Q: The target is the sulfur carrier subunit of molybdopterin synthase, from an archaeon, a small protein that supplies sulfur for making the molybdenum cofactor. The binder is an antibody Fv. How does the starting design sit?
Target sequence: MRVTVRFFAVYRDIAGGKEQQIEFDAHASVETLLEALFRRSPRLRQEIVDDDGNLREYVGVLANGRHVRDLKGLPTPLADGDVVSLFPPVAGGTP
Starting binder sequence: VH: QVQLVQSGAEVKKPGASVKVSCKASGYTDDDYYIHWVRQAPGQRLEWMGDILYELGWTGYNQKFKGRVTITRDTSASTAYMELSSLRSEDTAVYYCARDEDGDDVSWGQGTLVTVSS VL: DIVMTQSPLSLPVTPGEPASISCRSRQSLLYADEFTLLAWYLQKPGQSPQLLIYKASNRDSGVPDRFSGSGSGTDFTLKISRVEAEDVGVYYCFQSVTIPATFGGGTKLEIK

Predicted structure:
């Protein structure tokens, strides 16, 4: 299965682009997607999750346009072709 | 070149609401942000909130929580800021601003909102 | 909220002389251990603000090279190497590290 990750604001600078595609052999969740991203871009981890592994307040993590806090949180399951959007608390940080 | 044109000046009584529009003209992608910033007479600029235009996701300054609502209409290339329960202290010029790919942050011309009894 | 403190509040300058404006934040503006999310804006009389500097030291497109930004962490400086009449206005620093984003109190640059 393939999931598209879209980055906004300063996350584009950290990730080196506007989007990536990540493939999974079996099932995927928001958590497994984020772990794959953090291996590529370790600096994202500290801005998206706290030391306990919980999502930080005000960080944008949207699965198909809905924030994961309004779904199942980090365990939220992902399907082939899903889009996850990531952005910082203040969206206008990059001119 | 993108230009932001805001709605005209408004005079309101305390307790009323105001909705300011911000229309983008020219070619634009929709993966940009619109910020709302106000400036009371003789005061500093004050960030009120923003919207990630494509996704409709908003962030607000808690100072205004419960009184400010930021929205957009993707079919009209327009963002909106609504401020309710107006007070005389809300008298200010209200600006919208957006990021521009390959260019600077673009600002609207400002909208004066006067709140008087 | 991250309090942003500018100095001086008023800066009268003779044309052709340098100017320096200070901005101090109560908290570090470093994001992701990599990017300093500090901007400088100029608001000329009767106009909307315009971006001068982003990420502490990068001049925005079309900004003259007499403008430069420096600093890191909590201390930042905007310098104008030779002030011109068109530089008159109020200068604001702005942070976008945490919500709410906040502006400094402004520095009014005037020609004397």
């Amino acid at each position: 299965m393939r999931v598209t990750v879209r980055f906004f604001a300063v996350y584009r600078d950290i990730a080196g682009g506007k989007e990536q595609q990540i493939e999974f052999d079996a099932h995927a969740s928001v958590e497994t997607l984020l772990e794959a991203l953090f291996r590529r871009s370790p600096r994202l981890r500290q801005e998206i999750v706290d030391d306990d592994g919980n999502l930080r307040e005000y960080v944008g993590v949207l699965a198909n346009g809905r924030h994961v806090r309004d779904l199942k949180g980090l365990p939220t399951p992902l399907a082939d072709g899903d889009v996850v959007s990531l952005f910082p608390p203040v969206a206008g940080g990059t001119p | 070149q993108v230009q932001l044109v805001q709605s005209g000046a408004e005079v309101k009584k305390p307790g009323a609401s105001v909705k300011v529009s911000c229309k983008a003209s020219g070619y634009t992608d929709d993966d940009y942000y619109i910020h709302w910033v106000r400036q009371a007479p003789g005061q500093r600029l004050e960030w009120m909130g923003d919207i990630l235009y494509e996704l409709g996701w908003t962030g607000y300054n808690q100072k205004f929580k419960g009184r400010v609502t930021i929205t957009r209409d993707t079919s009209a290339s327009t963002a909106y800021m609504e401020l309710s329960s107006l007070r005389s202290e809300d008298t200010a010029v209200y600006y919208c601003a957006r990021d521009e790919d390959g260019d600077d942050v673009s600002w609207g011309q400002g909208t004066l909102v006067t709140v008087s009894s | 909220d991250i309090v942003m403190t500018q100095s001086p509040l008023s800066l009268p300058v003779t044309p052709g002389e340098p100017a320096s404006i200070s901005c101090r934040s109560r908290q570090s503006l470093l994001y992701a251990d990599e990017f300093t999310l500090l901007a400088w804006y100029l608001q000329k009389p009767g106009q909307s603000p315009q971006l001068l500097i982003y990420k502490a030291s990068n001049r925005d497109s079309g900004v003259p090279d007499r403008f430069s930004g420096s600093g890191s962490g909590t201390d930042f400086t905007l310098k104008i190497s030779r002030v011109e009449a068109e530089d008159v206005g109020v200068y604001y620093c702005f942070q976008s590290v945490t919500i709410p984003a906040t502006f400094g109190g402004g520095t009014k640059l005037e020609i004397k």

A: Residues are numbered sequentially along each chain. In the model, heavy-chain L52 and L55 rest against the target's F8, with F87 and L62 close by. Around them, heavy-chain D31 forms salt bridges with the target's R12 and K18, and heavy-chain E54 pairs with its R6. Light-chain Y31, A32 and F35 line the target's helical side near V10, I14 and E47, while light-chain E34 pairs with R43 and K55 with D13. Light-chain S96 and I99 reach the target's loops at V90, G93 and Y58. Everything said here about binding comes from a structure prediction model, not from a laboratory experiment.

Q: Take light-chain L37F in CDR-L1 as a candidate. How is the favourability of binding affected?

A: It is predicted to go down, by a large margin, so the running best stays as it is. L37 only grazes the target's V10 and G93; F37 rests firmly on V10. Elsewhere, heavy-chain Y33 loses A91, light-chain Y31 loses its hydrogen bond to Y11, and light-chain I99 leaves Y58. The larger ring may crowd its surroundings.

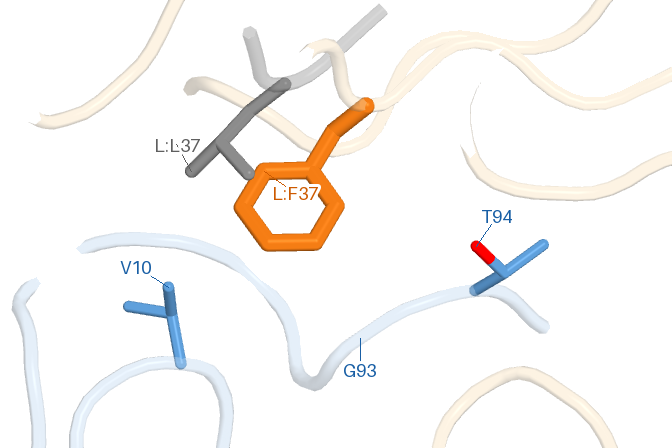
Light-chain L37F, old side chain gray and new one orange, with the target's V10, G93 and T94 in blue. Dashes in these pictures mark polar contacts in a single prediction; some don't hold up in repeat predictions, and the text doesn't count them.

Q: Next, heavy-chain Y33E in CDR-H1. Beneficial, detrimental or neutral?

A: Neutral, by prediction, and the substitution is not carried forward. Y33 lies against the target's F8, A9 and A91. E33 gives up F8 and A9 but touches A91 and G92, while heavy-chain L52 gains A91 and L55 gains F87. These neighbouring contacts may offset the lost aromatic surface.

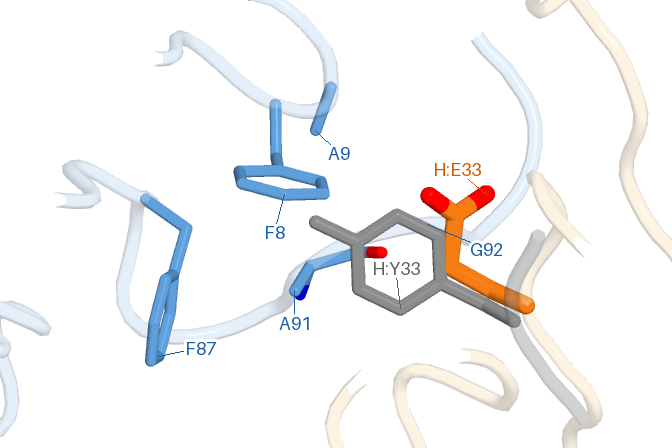
Heavy-chain Y33E, with the target's F8, A9, F87, A91 and G92.

Q: Light-chain A32V, in CDR-L1: positive, negative or null for affinity?

A: Negative, most likely, in the model's view; the running best is kept. A32 nestles against the target's I14 and E47, and its backbone hydrogen-bonds to R43 and E47. V32 still touches I14, R43 and E47 but keeps only the backbone bond to R43. Nearby, light-chain Y31 loses Y11 and D33 loses its bond to Q46. The added bulk may be too much for a close-fitting spot.

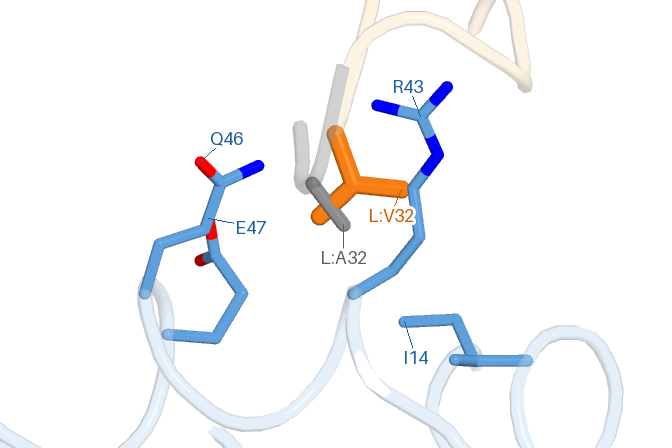
Light-chain A32V, with the target's I14, R43, Q46 and E47.

Q: Light-chain A101N, in CDR-L3. What is the binding consequence?

A: Decline, as predicted, so the substitution is dropped. Both A101 and N101 merely brush the target's V90, yet the whole pose shifts. The salt bridges to R12 and K18 pass from heavy-chain D31 to D30, and light-chain Y31 loses its hydrogen bond to Y11. A polar side chain beside greasy V90 may be a poor match, though the local contacts alone don't explain the result.

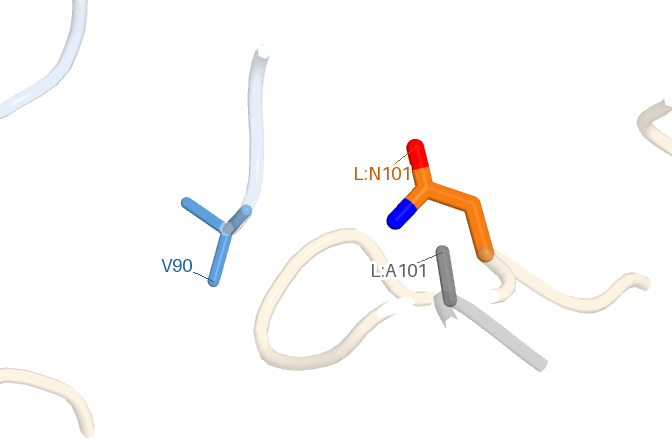
Light-chain A101N, with the target's V90.

Q: Briefly: light-chain A32D and binding?

A: Impairs it, and heavily, according to the prediction; A32 stays. D32 does gain a salt bridge with the target's R43 and keeps a backbone hydrogen bond there, but it loses the backbone bond to E47 and puts a negative charge near that residue. Like charges repel, which probably outweighs the new pairing. Heavy-chain D31 also loses its salt bridges to R12 and K18, with D30 picking up only K18.

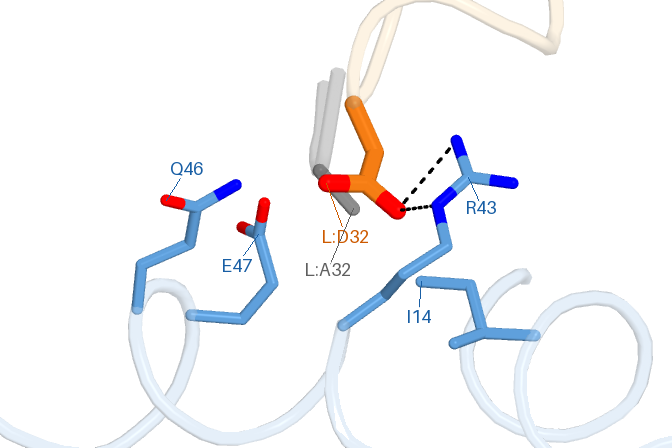
Light-chain A32D, with the target's I14, R43, Q46 and E47.

Q: Heavy-chain D31F, in CDR-H1. Is binding increased, decreased or unchanged?

A: Decreased, and by a lot, in the prediction, so the running best is unchanged. D31 holds salt bridges to the target's R12 and K18. F31 touches R6, F8, R12 and K18, which is broad contact but without any charge pairing. Losing the negative charge opposite two basic residues is the likely cost.

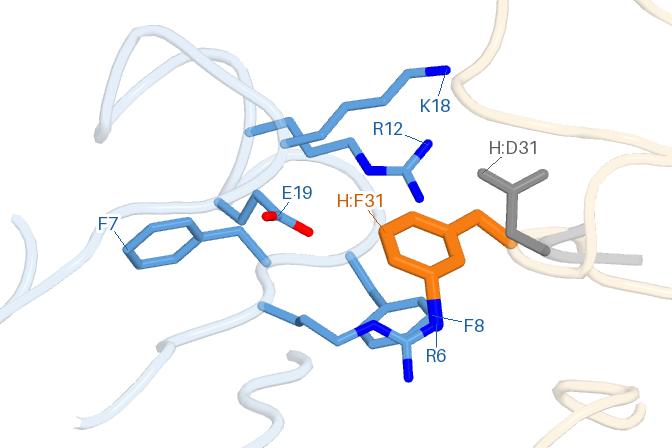
Heavy-chain D31F, with the target's R6, F7, F8, R12, K18 and E19.

Q: Heavy-chain Y33W. How is the favourability of binding affected?

A: It is predicted to be essentially unaffected, and Y33 stays. W33 keeps the tyrosine's contacts with the target's F8, A9 and A91 and adds F87, while light-chain Y31 gains P88. One large aromatic side chain replaces another here, so the extra surface seems to bring little.

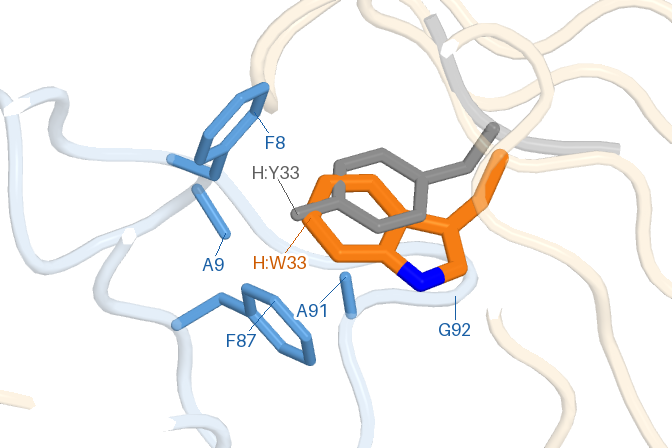
Heavy-chain Y33W, with the target's F8, A9, F87, A91 and G92.

Q: Heavy-chain L52M, in CDR-H2. Beneficial, detrimental or neutral?

A: Beneficial, by prediction, and the substitution is carried forward: the running best now has M52. Leucine and methionine both rest on the target's F8 and F87, so contacts at the position itself don't explain the gain. Around it, heavy-chain L55 reaches F87, W57 reaches G60, and light-chain A101 settles on V90. Methionine's flexible, greasy side chain may let these neighbours fit better.

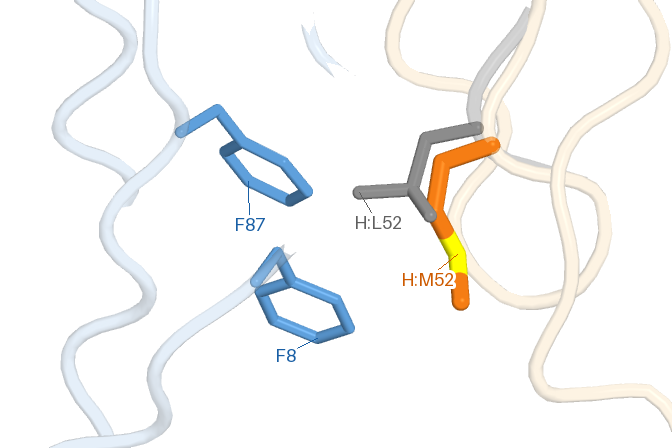
Heavy-chain L52M, with the target's F8 and F87.

Q: With M52 in place, heavy-chain D101N in CDR-H3: positive, negative or null?

A: Negative, most likely, on the model's reckoning; D101 is retained. D101 only skims the target's A9 and R12, whereas N101 sits on A9 and hydrogen-bonds to D13 and to the backbone of V10. Even so, the pose shifts, and heavy-chain V105 loses P95 while light-chain S96 loses V90. Giving up a negative charge near R12 may matter, but the local contacts would not have suggested a decline.

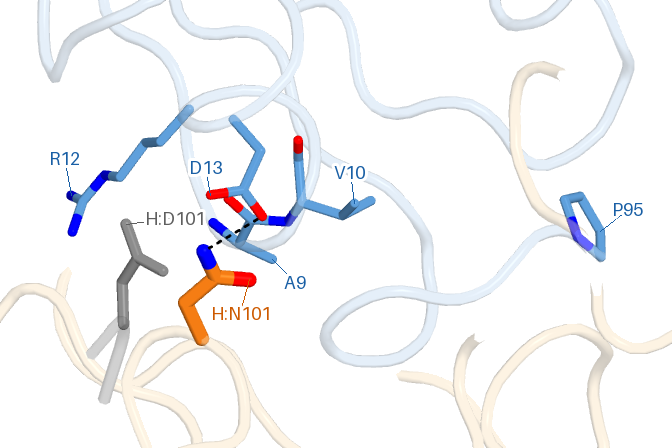
Heavy-chain D101N, with the target's A9, V10, R12, D13 and P95.

Q: Light-chain S96E, in CDR-L3. The consequence?

A: Decline, a large one as modelled, so S96 stays. S96 rests on the target's V90 and G93 and hydrogen-bonds to the backbone of G93. E96 holds no steady contact with the target. The pose shifts, and light-chain I99 and heavy-chain V105 lose Y58 and P95, although heavy-chain E100 gains a salt bridge with K18. A long, charged side chain probably doesn't suit this spot.

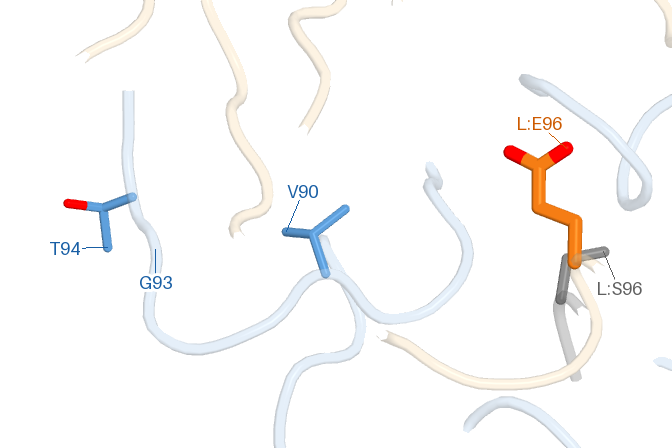
Light-chain S96E, with the target's V90, G93 and T94.

Q: Briefly: light-chain S96R and binding?

A: Impairs it, again by a large predicted margin, and the running best stands. R96 has only fleeting contact with the target's A9 and V90, and the serine's hydrogen bond to G93 is gone. The pose shifts, with heavy-chain L55 leaving F8. Since glutamate and arginine carry opposite charges and both fare badly, size together with charge is a likelier problem than the sign of the charge.

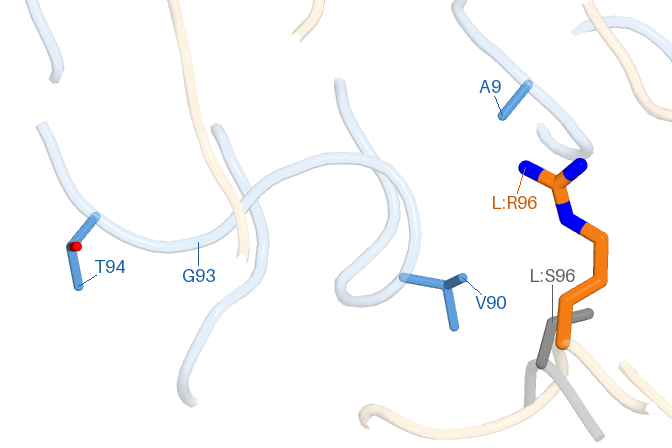
Light-chain S96R, with the target's A9, V90, G93 and T94.

Q: Heavy-chain M52I. Is binding increased, decreased or unchanged?

A: Increased, by prediction, so I52 replaces M52 in the running best. I52 keeps the target's F8 and F87 and adds A91. Heavy-chain Y33 gains F8 and a hydrogen bond to the backbone of A9. There are losses too: heavy-chain W57 leaves G60, and Q62 gives up its hydrogen bond to Y58. Isoleucine's compact, branched shape may suit this greasy patch.

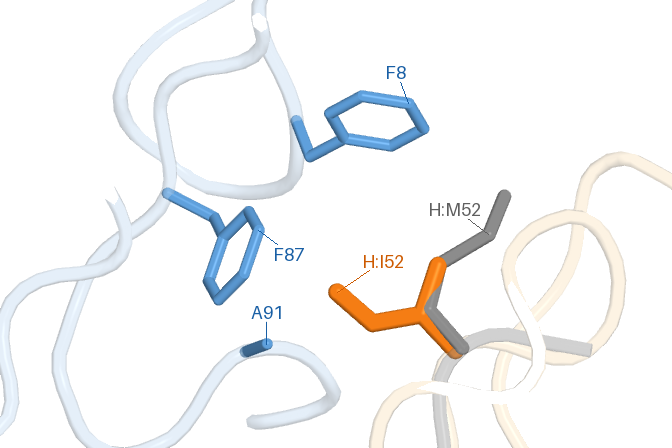
Heavy-chain M52I, with the target's F8, F87 and A91.

Q: On the I52 background, light-chain I99W in CDR-L3. How is the favourability of binding affected?

A: It is predicted to go down, and I99 is kept. I99 touches the target's Y58 and P89; W99 keeps only Y58. The larger ring system may fit less well between them.

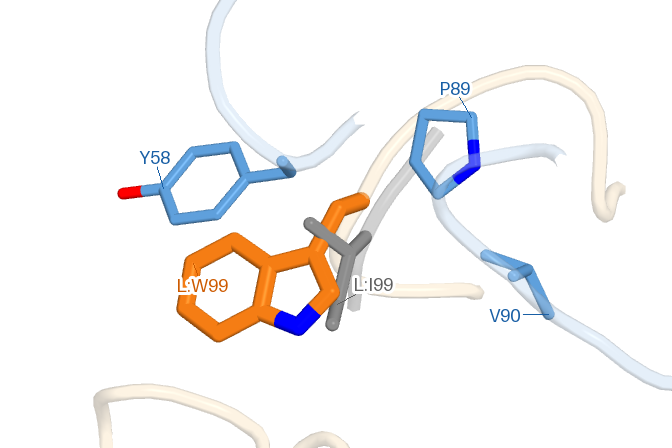
Light-chain I99W, with the target's Y58, P89 and V90.

Q: Heavy-chain Y33P: beneficial, detrimental or neutral?

A: Detrimental, strongly so in the prediction, so Y33 remains. The tyrosine touches the target's F8, A9, A91 and G92 and hydrogen-bonds to the backbone of A9. P33 keeps only A91 and G92. Glutamate also gave up F8 and A9 at little predicted cost, albeit on the earlier background, so proline's rigidity may be the added harm.

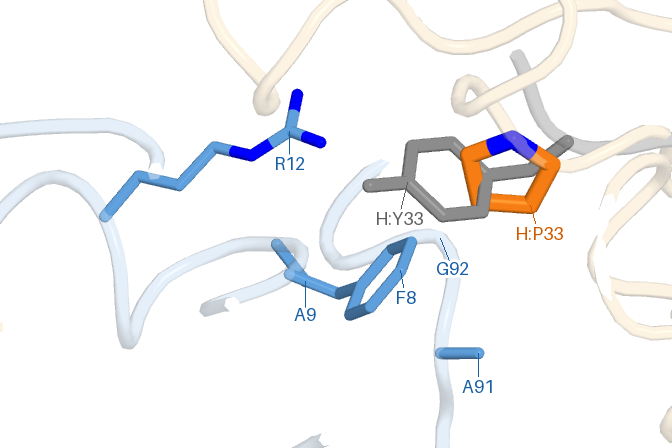
Heavy-chain Y33P, with the target's F8, A9, R12, A91 and G92.

Q: Light-chain D33G, in CDR-L1: positive, negative or null?

A: Null, most likely, by prediction, and D33 is retained. D33 hydrogen-bonds to the target's Q46. G33 has no side chain to do so, but its backbone hydrogen-bonds to R43 instead. One polar contact may roughly make up for the other.

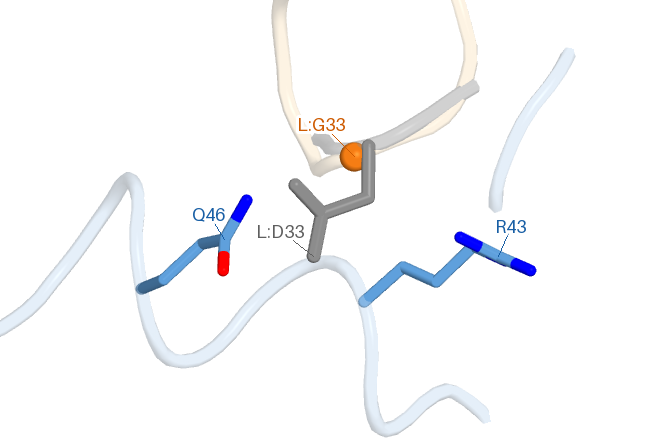
Light-chain D33G, with the target's R43 and Q46.

Q: Light-chain Y54L, a framework position. The consequence?

A: None, or close to it, in the prediction, and the substitution is not adopted. Y54 rests on the target's P95, while L54 just glances off T94. This contact at the edge seems to contribute little.

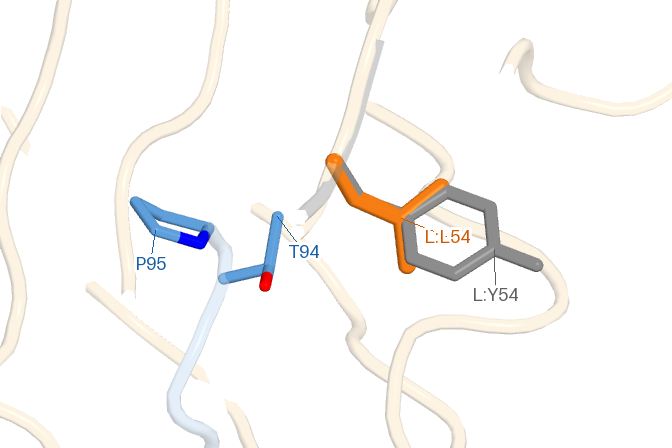
Light-chain Y54L, with the target's T94 and P95.

Q: Briefly: heavy-chain E54D, in CDR-H2, and binding?

A: No real effect is predicted, and E54 stays. Both acids form a salt bridge with the target's R6. The shorter side chain keeps the charge, which is probably what counts.

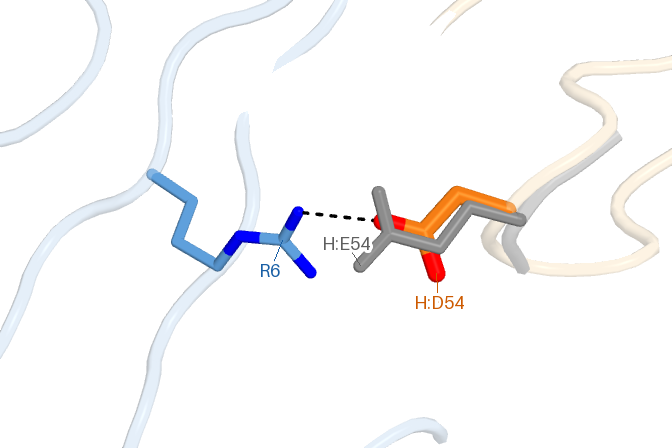
Heavy-chain E54D, with the target's R6.

Q: Heavy-chain L55W, in CDR-H2. Is binding increased, decreased or unchanged?

A: Decreased, by a large predicted margin, so L55 remains. L55 lies against the target's F8 and F87; W55 moves to L62 and G65. Its neighbours are disturbed as well, with heavy-chain I52 losing F8 and W57 losing F87. Tryptophan is probably too bulky for this place.

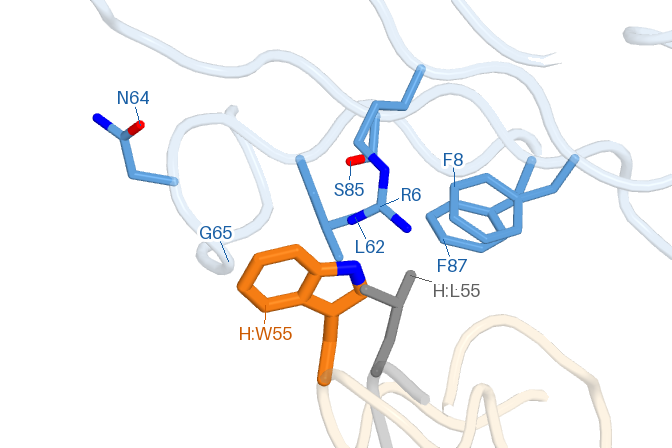
Heavy-chain L55W, with the target's R6, F8, L62, N64, G65, S85 and F87.

Q: Which design is the overall best, then, and how does it differ from the start?

A: It is the starting design with one net change, heavy-chain L52I, reached by way of methionine. It is predicted to bind far better than the start, and its interface is modelled with confidence.
Final binder sequence: VH: QVQLVQSGAEVKKPGASVKVSCKASGYTDDDYYIHWVRQAPGQRLEWMGDIIYELGWTGYNQKFKGRVTITRDTSASTAYMELSSLRSEDTAVYYCARDEDGDDVSWGQGTLVTVSS VL: DIVMTQSPLSLPVTPGEPASISCRSRQSLLYADEFTLLAWYLQKPGQSPQLLIYKASNRDSGVPDRFSGSGSGTDFTLKISRVEAEDVGVYYCFQSVTIPATFGGGTKLEIK

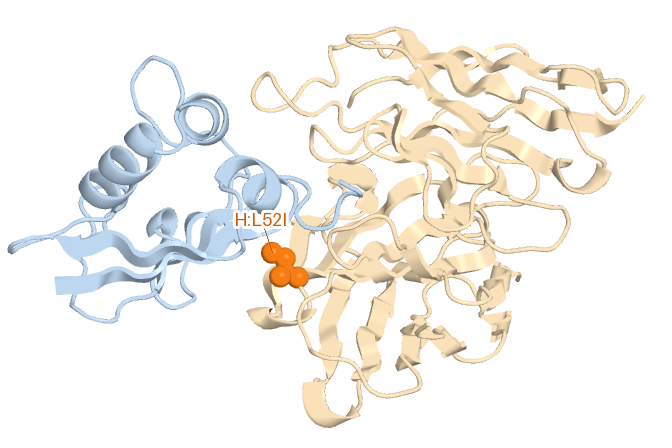
The whole final complex, target pale blue and binder pale orange, with the side chain that differs from the start as orange spheres.

Q: What does this target want from a binder?

A: The predictions favor a compact, greasy heavy-chain core against the target's F8 and F87: isoleucine at 52, ahead of methionine and then leucine, and leucine rather than tryptophan at 55. Around it they favor acids facing the target's basic residues. Heavy-chain D31 answers R12 and K18, and phenylalanine there costs a great deal; at heavy-chain 54, either acid serves R6. D101 is also better kept than changed to asparagine, though the reason is less clear.

On the light chain, small side chains are favored where space looks tight: alanine at 32, without added bulk or a negative charge near E47, and serine at 96 rather than a long charged residue. Keeping L37, I99 and A101 is favored over the single replacement tried at each. Some positions are forgiving: heavy-chain 33 accepts tyrosine, tryptophan or glutamate but not proline, and light-chain D33G and Y54L change little. New contacts at one residue are no guarantee of a better prediction, because the rest of the interface can shift.